The target was a bacterial DUF4411 family protein.

Target sequence: MKKYLLDSNILIQAHRMHYPFDVFPSFWSKLINLSENNFILSIDKVKKEICEISNPDNLSNWCMNDIHDTFFVDTSSCVDAYSQIAIWANANTQYTQNAKDEFLQTDLADPWLIAYALKNNCKIVTYENSDPYAKRKIKIPEPCNHFGVEFTTPIQMMRELGDTF

Starting nanobody, numbered sequentially along its chain: EVQLVESGGRLVRTGGSLRLSCAASGSISSFLLVGWFRQAPGKEREVVALIIISDGNTWHADFVKGRFTISRDNAKNTVYLQMNSLKPEDTAVYYCAALSTSRGGWYWGQGTQVTVSS

The two are predicted to dock like this:
Amino acid sequence: MKKYLLDSNILIQAHRMHYPFDVFPSFWSKLINLSENNFILSIDKVKKEICEISNPDNLSNWCMNDIHDTFFVDTSSCVDAYSQIAIWANANTQYTQNAKDEFLQTDLADPWLIAYALKNNCKIVTYENSDPYAKRKIKIPEPCNHFGVEFTTPIQMMRELGDTF
Amino acid sequence: EVQLVESGGRLVRTGGSLRLSCAASGSISSFLLVGWFRQAPGKEREVVALIIISDGNTWHADFVKGRFTISRDNAKNTVYLQMNSLKPEDTAVYYCAALSTSRGGWYWGQGTQVTVSS
Repeated sequence: MKKYLLDSNILIQAHRMHYPFDVFPSFWSKLINLSENNFILSIDKVKKEICEISNPDNLSNWCMNDIHDTFFVDTSSCVDAYSQIAIWANANTQYTQNAKDEFLQTDLADPWLIAYALKNNCKIVTYENSDPYAKRKIKIPEPCNHFGVEFTTPIQMMRELGDTF
Repeated sequence: EVQLVESGGRLVRTGGSLRLSCAASGSISSFLLVGWFRQAPGKEREVVALIIISDGNTWHADFVKGRFTISRDNAKNTVYLQMNSLKPEDTAVYYCAALSTSRGGWYWGQGTQVTVSS
């Protein structure tokens, strides 16, 4: 079974909107359980985005103290895959140059997520929907479709795992 | 801080050739990609050619394939763009750019002007 690779927005939107810690502690406990059983992971760039903030919150605390260290994997071995994605983005005539530049900011996790998933045969979990005619932003589904990287939603992930919280 | 300095831009006639150089002040081996972009007046900056520093693999835009060749010299810490069969539409400011994984985003040079006269 492929491992599921969570993007930043899954965790951020869960914290801010869908599953706040004070109302849905079971969601966060479920993520820890799935991580401990090696079903889900995320990357170092996502950890940086969530945890390197000036005002710690419940999500940054969970990221630093509650989820196991192995959940956030190192992406330094993925530089060749990242290069392929960067070349694809720059070569793509559909998108504005600003969209390409924003996608490839090295502090952003998305191209690193796709690089890790391409190299390690993971399925990306995202709220983003395919928009094959978009010009102003490169979203996760389009590079995934180009490189043959599978992606899904959090709900579909839970259905595929046969799991609930 | 790594700085990129382009050189070699000048006026050439249609059909002529020119080689641009991009010298890095720091080690070029610390970058993932280095490449050439160009911007003509009133147009967006566009990618011309890219080279992957780790293995030397290259990519060229369709509008320059067969005419332009990106290359590098690791000993001189320099990336080149050999431009052949130049056309008036190649007239632009050419920028060297490098992508680093350790420091946010692309580093850009100041640009060098290439002008192709009919």

All structures and outcomes here came from computational prediction, not from an assay.

## Round 1: S30G+S54K

Our calculations indicated that S30G+S54K disfavored complex formation relative to the starting design, our first baseline. In the binder, S30 in CDR1 had no lasting target contact, and S54 in CDR2 only grazed target D80. The mutant could not be placed reliably on the target, so its contacts offered no explanation, and it was discarded.

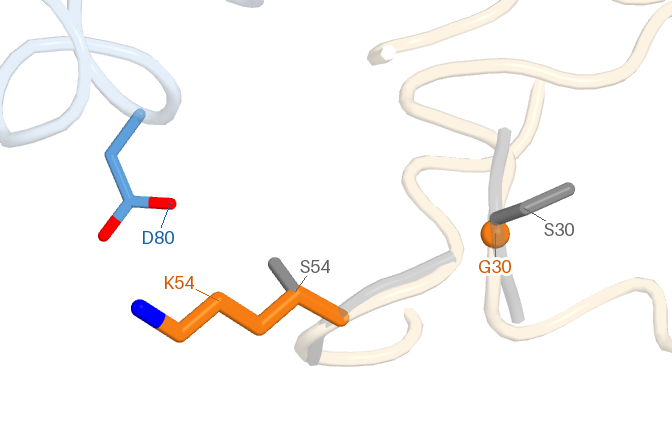
S54K and S30G overlaid on the baseline pose near target D80, with old side chains gray, new ones orange and target residues blue. The close-ups each come from a single predicted structure, whose polar contacts are dashed; a bond that most other predictions lack is treated as absent in the text.

## Round 2: S54R+L99K

The S54R+L99K mutant was predicted to bind less avidly than the baseline and was dropped. Binder S54 had only brushed target D80, but L99 in CDR3 had rested against target Y82. No dependable complex emerged, possibly because a charged lysine suited that aromatic neighbor less than leucine did.

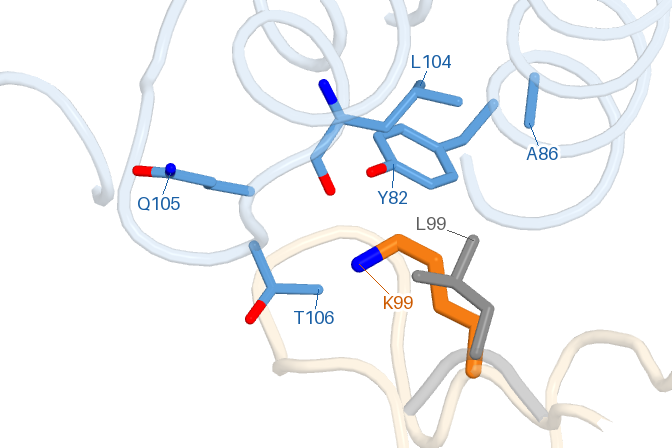
L99K overlaid on the baseline pose, with target Y82, A86 and L104.

## Round 3: L32Y+L33Y

The L32Y+L33Y variant looked like a worse binder in the predictions and was set aside. In CDR1, L32 had packed against target V79 and Y82, and L33 against target I87. With two tyrosines, the binding position became uncertain. Their larger, rigid rings may have fitted poorly against the target's helix.

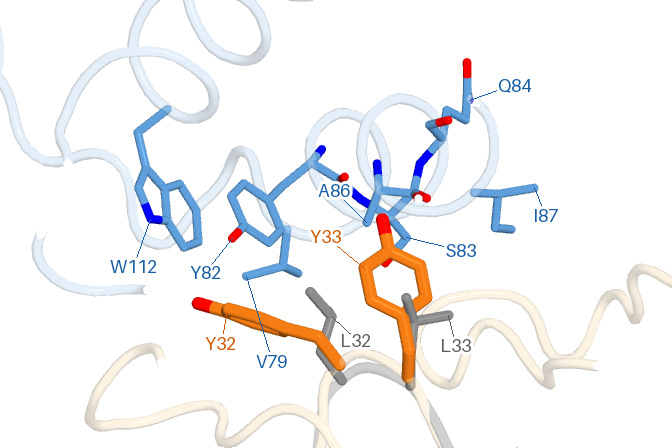
L32Y and L33Y overlaid on the baseline pose, with target V79, Y82, S83 and I87.

## Round 4: S100Q+G105Q

When S100Q+G105Q went into CDR3, predicted affinity fell, and the baseline stood. Binder S100 had made no persistent contact, while G105 had lightly touched target T106. The mutant's placement was unresolved. Glycine allows close approaches and unusual backbone angles, so glutamine at 105 may have disturbed the loop.

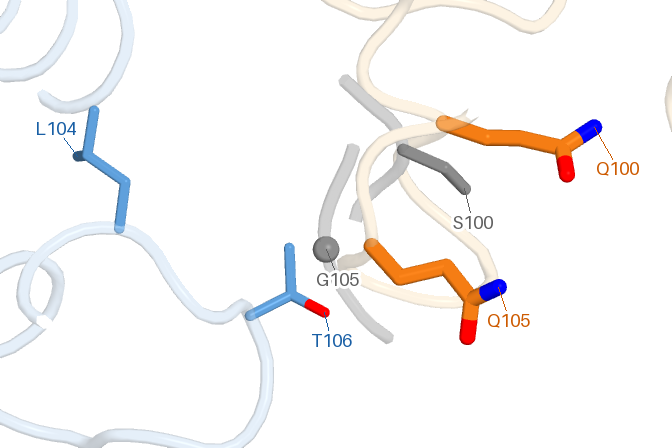
G105Q and S100Q overlaid on the baseline pose, with target L104 and T106.

## Round 5: I52L+G104R

The calculations indicated that I52L+G104R made complex formation less favorable, so neither mutation was kept. Binder I52 in CDR2 had leaned on target I87, and G104 in CDR3 had skimmed target T106. Without a trustworthy model of the new complex, leucine's different branching and arginine's bulk and charge both remained possible causes.

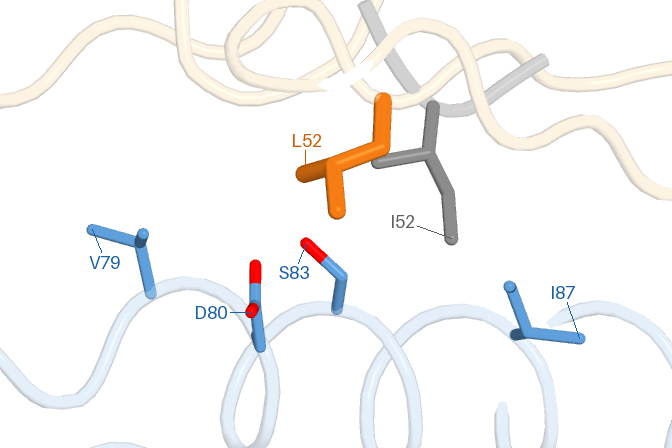
I52L, with target V79, D80, S83 and I87.

## Round 6: W59I+T101S

The W59I+T101S mutant was expected to bind less tightly than the baseline and was discarded. Binder W59 in CDR2 had covered target I87 and A91, while T101 in CDR3 had just reached target T106. No clear binding mode remained. Isoleucine may have been a poor substitute for a flat aromatic surface, though T101S could also have contributed.

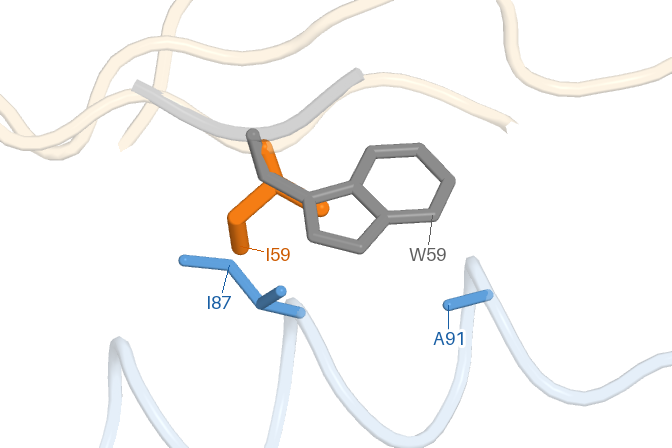
W59I overlaid on the baseline pose, with target I87 and A91.

## Round 7: G104D+G105L

As modelled, the G104D+G105L variant looked like a weaker binder, leaving the baseline unchanged. Both CDR3 glycines had made glancing contact with target T106, and their replacements could not be located with confidence. Two added side chains plausibly crowded or stiffened this stretch of the loop.

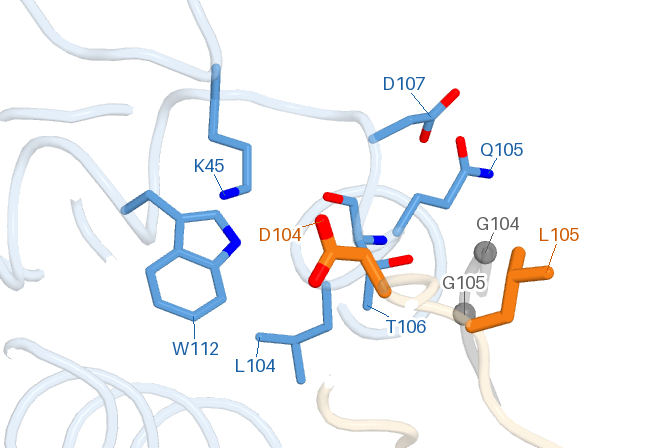
G104D and G105L overlaid on the baseline pose, with target K45, T106, D107 and W112.

## Round 8: S54K+W59F

With S54K+W59F in the binder, predicted affinity rose sharply, and this variant became the baseline. Where serine had hardly reached target D80, the longer, positively charged K54 formed a salt bridge. F59 preserved the packing against target I87 and A91 with a smaller ring, and binder L33 gained contact with target S83.

Charge pairing and an easier fit along the helix may have worked together. Neither mutation was tested alone, and round 1 had shown that K54 did not guarantee a gain.

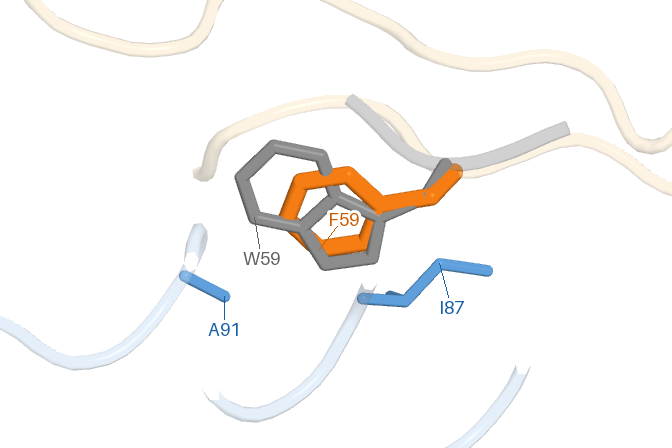
W59F, with target I87 and A91.

## Round 9: K54S+W106F

Our calculations indicated that K54S+W106F strongly disfavored complex formation compared with the new baseline, and it was dropped. It removed the lysine that paired with target D80 and shrank binder W106, a CDR3 residue lightly touching target N90 and L104. The lost salt bridge was a plausible contributor, but the complex was too uncertain to separate the effects.

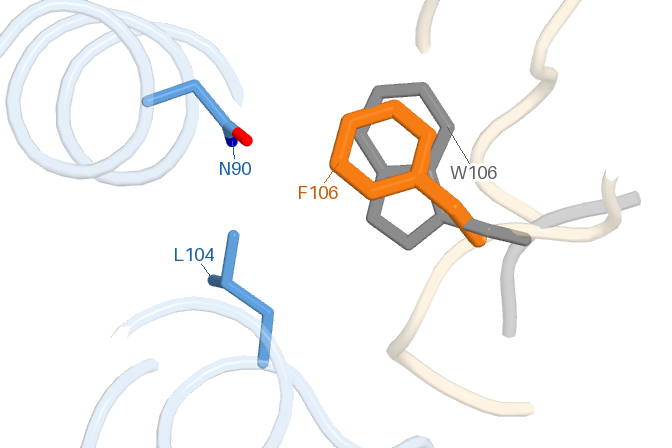
W106F, with target N90 and L104.

## Round 10: L32E+G105H

The L32E+G105H mutant was predicted to bind far less avidly and was not kept. Binder L32 had sat against target V79, and G105 in this baseline made a backbone hydrogen bond to target T106. The mutant had no reliable placement. A charge beside nonpolar valine and a ring in place of glycine could each have been costly.

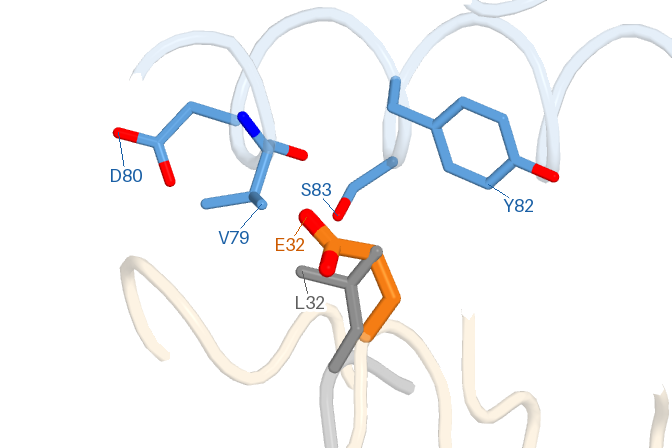
L32E overlaid on the baseline pose, with target V79, D80, Y82 and S83.

## Round 11: G104S+G105L

The G104S+G105L variant looked like a much poorer binder in the calculations and was rejected. Binder G104 had brushed target T106, beside the backbone hydrogen bond from G105, and no convincing arrangement survived their replacement. As in round 7, this suggested that the loop needed glycine's small size or flexibility.

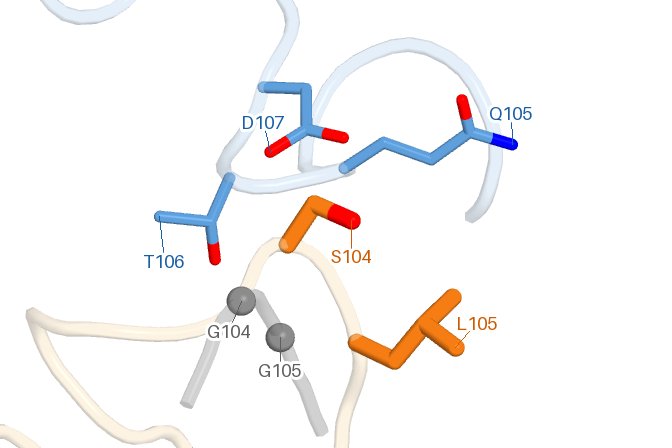
G104S and G105L overlaid on the baseline pose, with target Q105, T106 and D107.

## Round 12: F59W+G104P

When F59W+G104P was introduced, computed affinity fell steeply, so the baseline stayed. Binder F59 had packed against target I87 and A91, and G104 had grazed target T106. The new contacts could not be established. Tryptophan restored bulk against the helix, while proline restricted the CDR3 backbone, and either might have spoiled the fit.

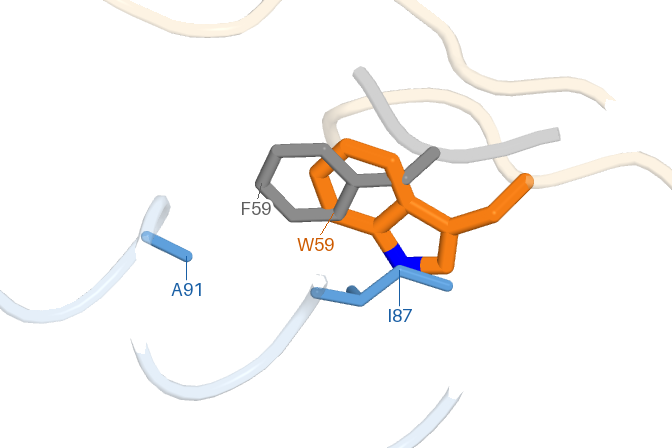
F59W, with target I87 and A91.

## Round 13: S30G+V34M

Our calculations indicated that S30G+V34M favored complex formation, and both mutations joined K54 and F59 in the baseline. Neither CDR1 position touched the target consistently before or after, so direct contacts did not explain the gain. An indirect effect on loop shape or internal packing was possible.

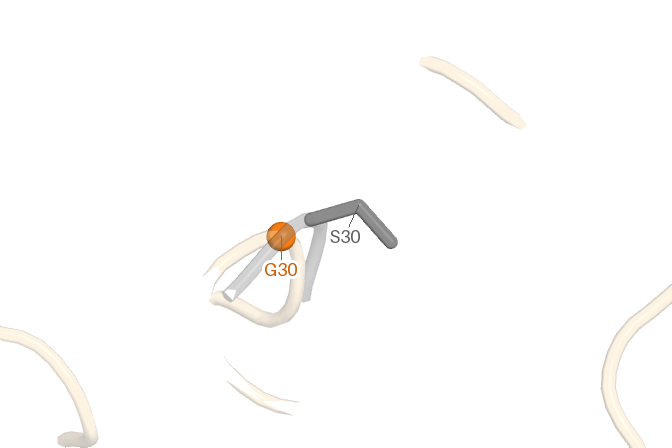
S30G, with no target residue close enough to be drawn.

## Round 14: K54E+F59Y

The K54E+F59Y mutant was expected to bind less avidly than the updated baseline and was set aside. Binder Y59 still lay against target I87 and A91, but E54 replaced the salt bridge with a negative charge near the likewise negative target D80. Repulsion was the simplest interpretation, although a cost from tyrosine's hydroxyl could not be excluded.

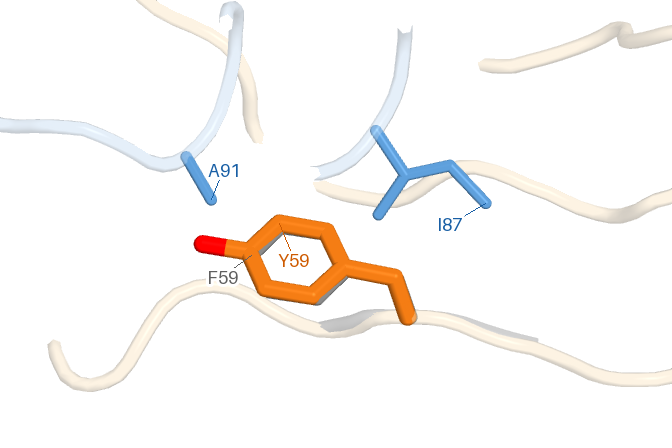
F59Y, with target I87 and A91.

## Round 15: I52N+K54S

In the predictions, the I52N+K54S variant looked like a worse binder, and it went no further. Binder I52 had packed against target I87, whereas polar N52 only skimmed target S83. S54 made no lasting contact in place of the salt bridge to target D80. Both the lost nonpolar packing and the lost charge pair probably mattered.

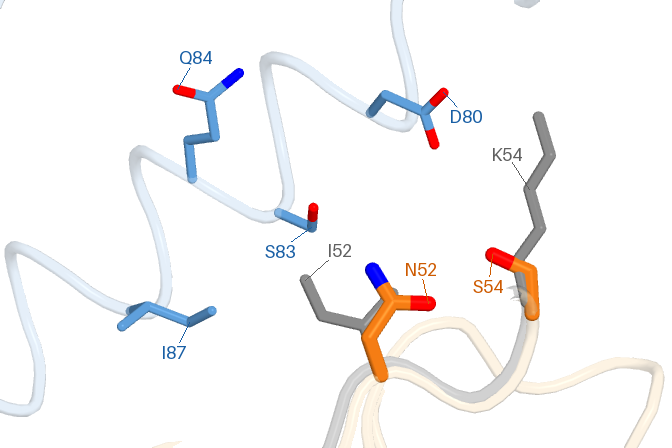
I52N and K54S, with target D80, S83, Q84 and I87.

## Round 16: L33G+L99F

Once L33G+L99F was in the binder, predicted affinity dropped sharply, and the baseline was retained. Binder L33 had nestled against target S83 and I87, and L99 against target Y82. The variant's orientation was left in doubt. Glycine may have opened a gap at one site while phenylalanine crowded the other.

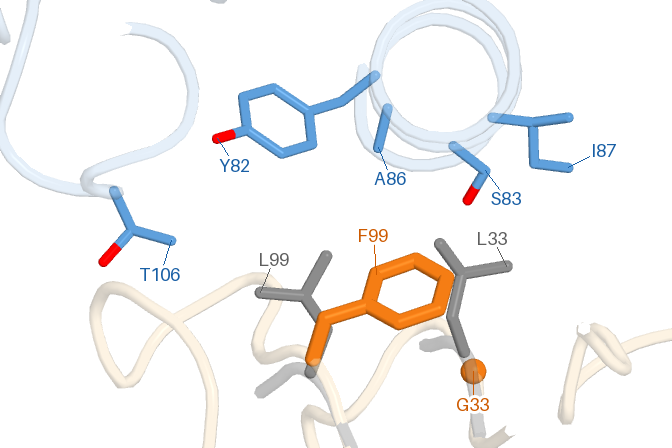
L99F and L33G overlaid on the baseline pose, with target Y82, S83 and I87.

## Round 17: K54S+F59W

The calculations indicated that K54S+F59W, which undid round 8, strongly disfavored complex formation, and it was discarded. Binder S54 kept only a faint contact with target D80 instead of a salt bridge. W59 met target I87 and A91 as F59 had. Because rounds 14 and 15 also lost K54 yet suffered less, the larger ring may have carried its own cost despite keeping the same partners.

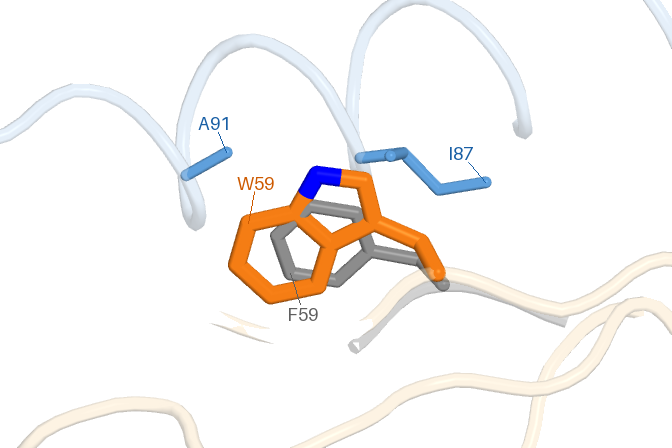
F59W, with target I87 and A91.

## Round 18: L33Y+L50W

The L33Y+L50W mutant was predicted to bind much less avidly than the baseline and was not carried forward. Binder L33 in CDR1 and L50 in CDR2 had converged on target I87, with L33 also meeting target S83. No credible complex was obtained, perhaps because two large rings overfilled the space that the leucines had occupied.

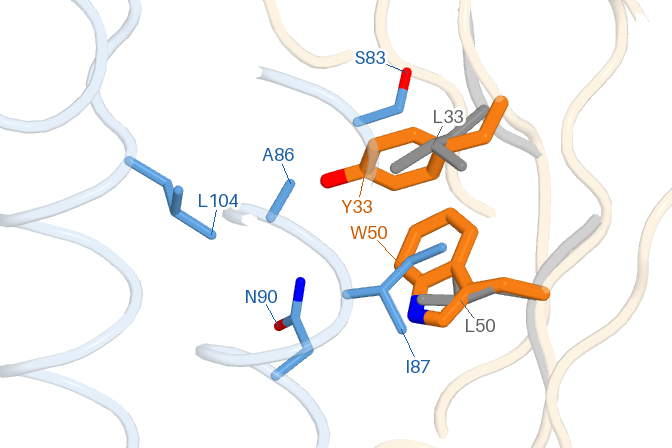
L33Y and L50W overlaid on the baseline pose, with target S83, A86, I87 and N90.

## What the predictions favored

The best design was the round 13 variant, S30G+V34M+S54K+W59F, which had a confidently modelled interface and was predicted to bind far better than the start.

Final sequence: EVQLVESGGRLVRTGGSLRLSCAASGSISGFLLMGWFRQAPGKEREVVALIIIKDGNTFHADFVKGRFTISRDNAKNTVYLQMNSLKPEDTAVYYCAALSTSRGGWYWGQGTQVTVSS

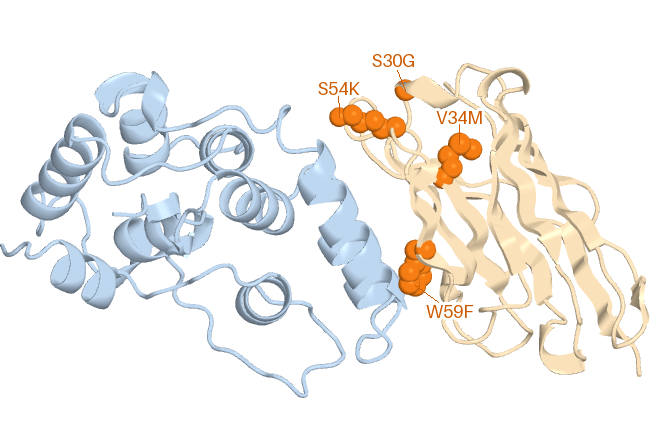
The final complex, with the target pale blue, the binder pale orange and side chains that differ from the start as orange spheres.

The predictions favored medium-sized nonpolar side chains along the target's helix. Binder L33, L50, I52 and F59 surrounded target I87, while L32 met target V79 and L99 met target Y82. The preferred CDR2 combination was phenylalanine at 59 with a positive lysine at 54, opposite target D80. Binder G30 and M34 helped as a pair without steady contacts of their own.

In CDR3, the favored design kept glycines at 104 and 105, both making backbone hydrogen bonds to target T106, and T101 packed against target Y82 and W112. The framework also took part, although its preferences were never tested. Binder F37 and V47 lay against target N90, E44 hydrogen-bonded to the backbone of target Q97, and R45 formed a salt bridge with target D101.

Since mutations always came in pairs, advice on single positions remained an inference. The predictions argued against large rings, charges or glycine in place of the interface leucines, against serine or an acidic residue at 54, and against adding side chains to the two CDR3 glycines.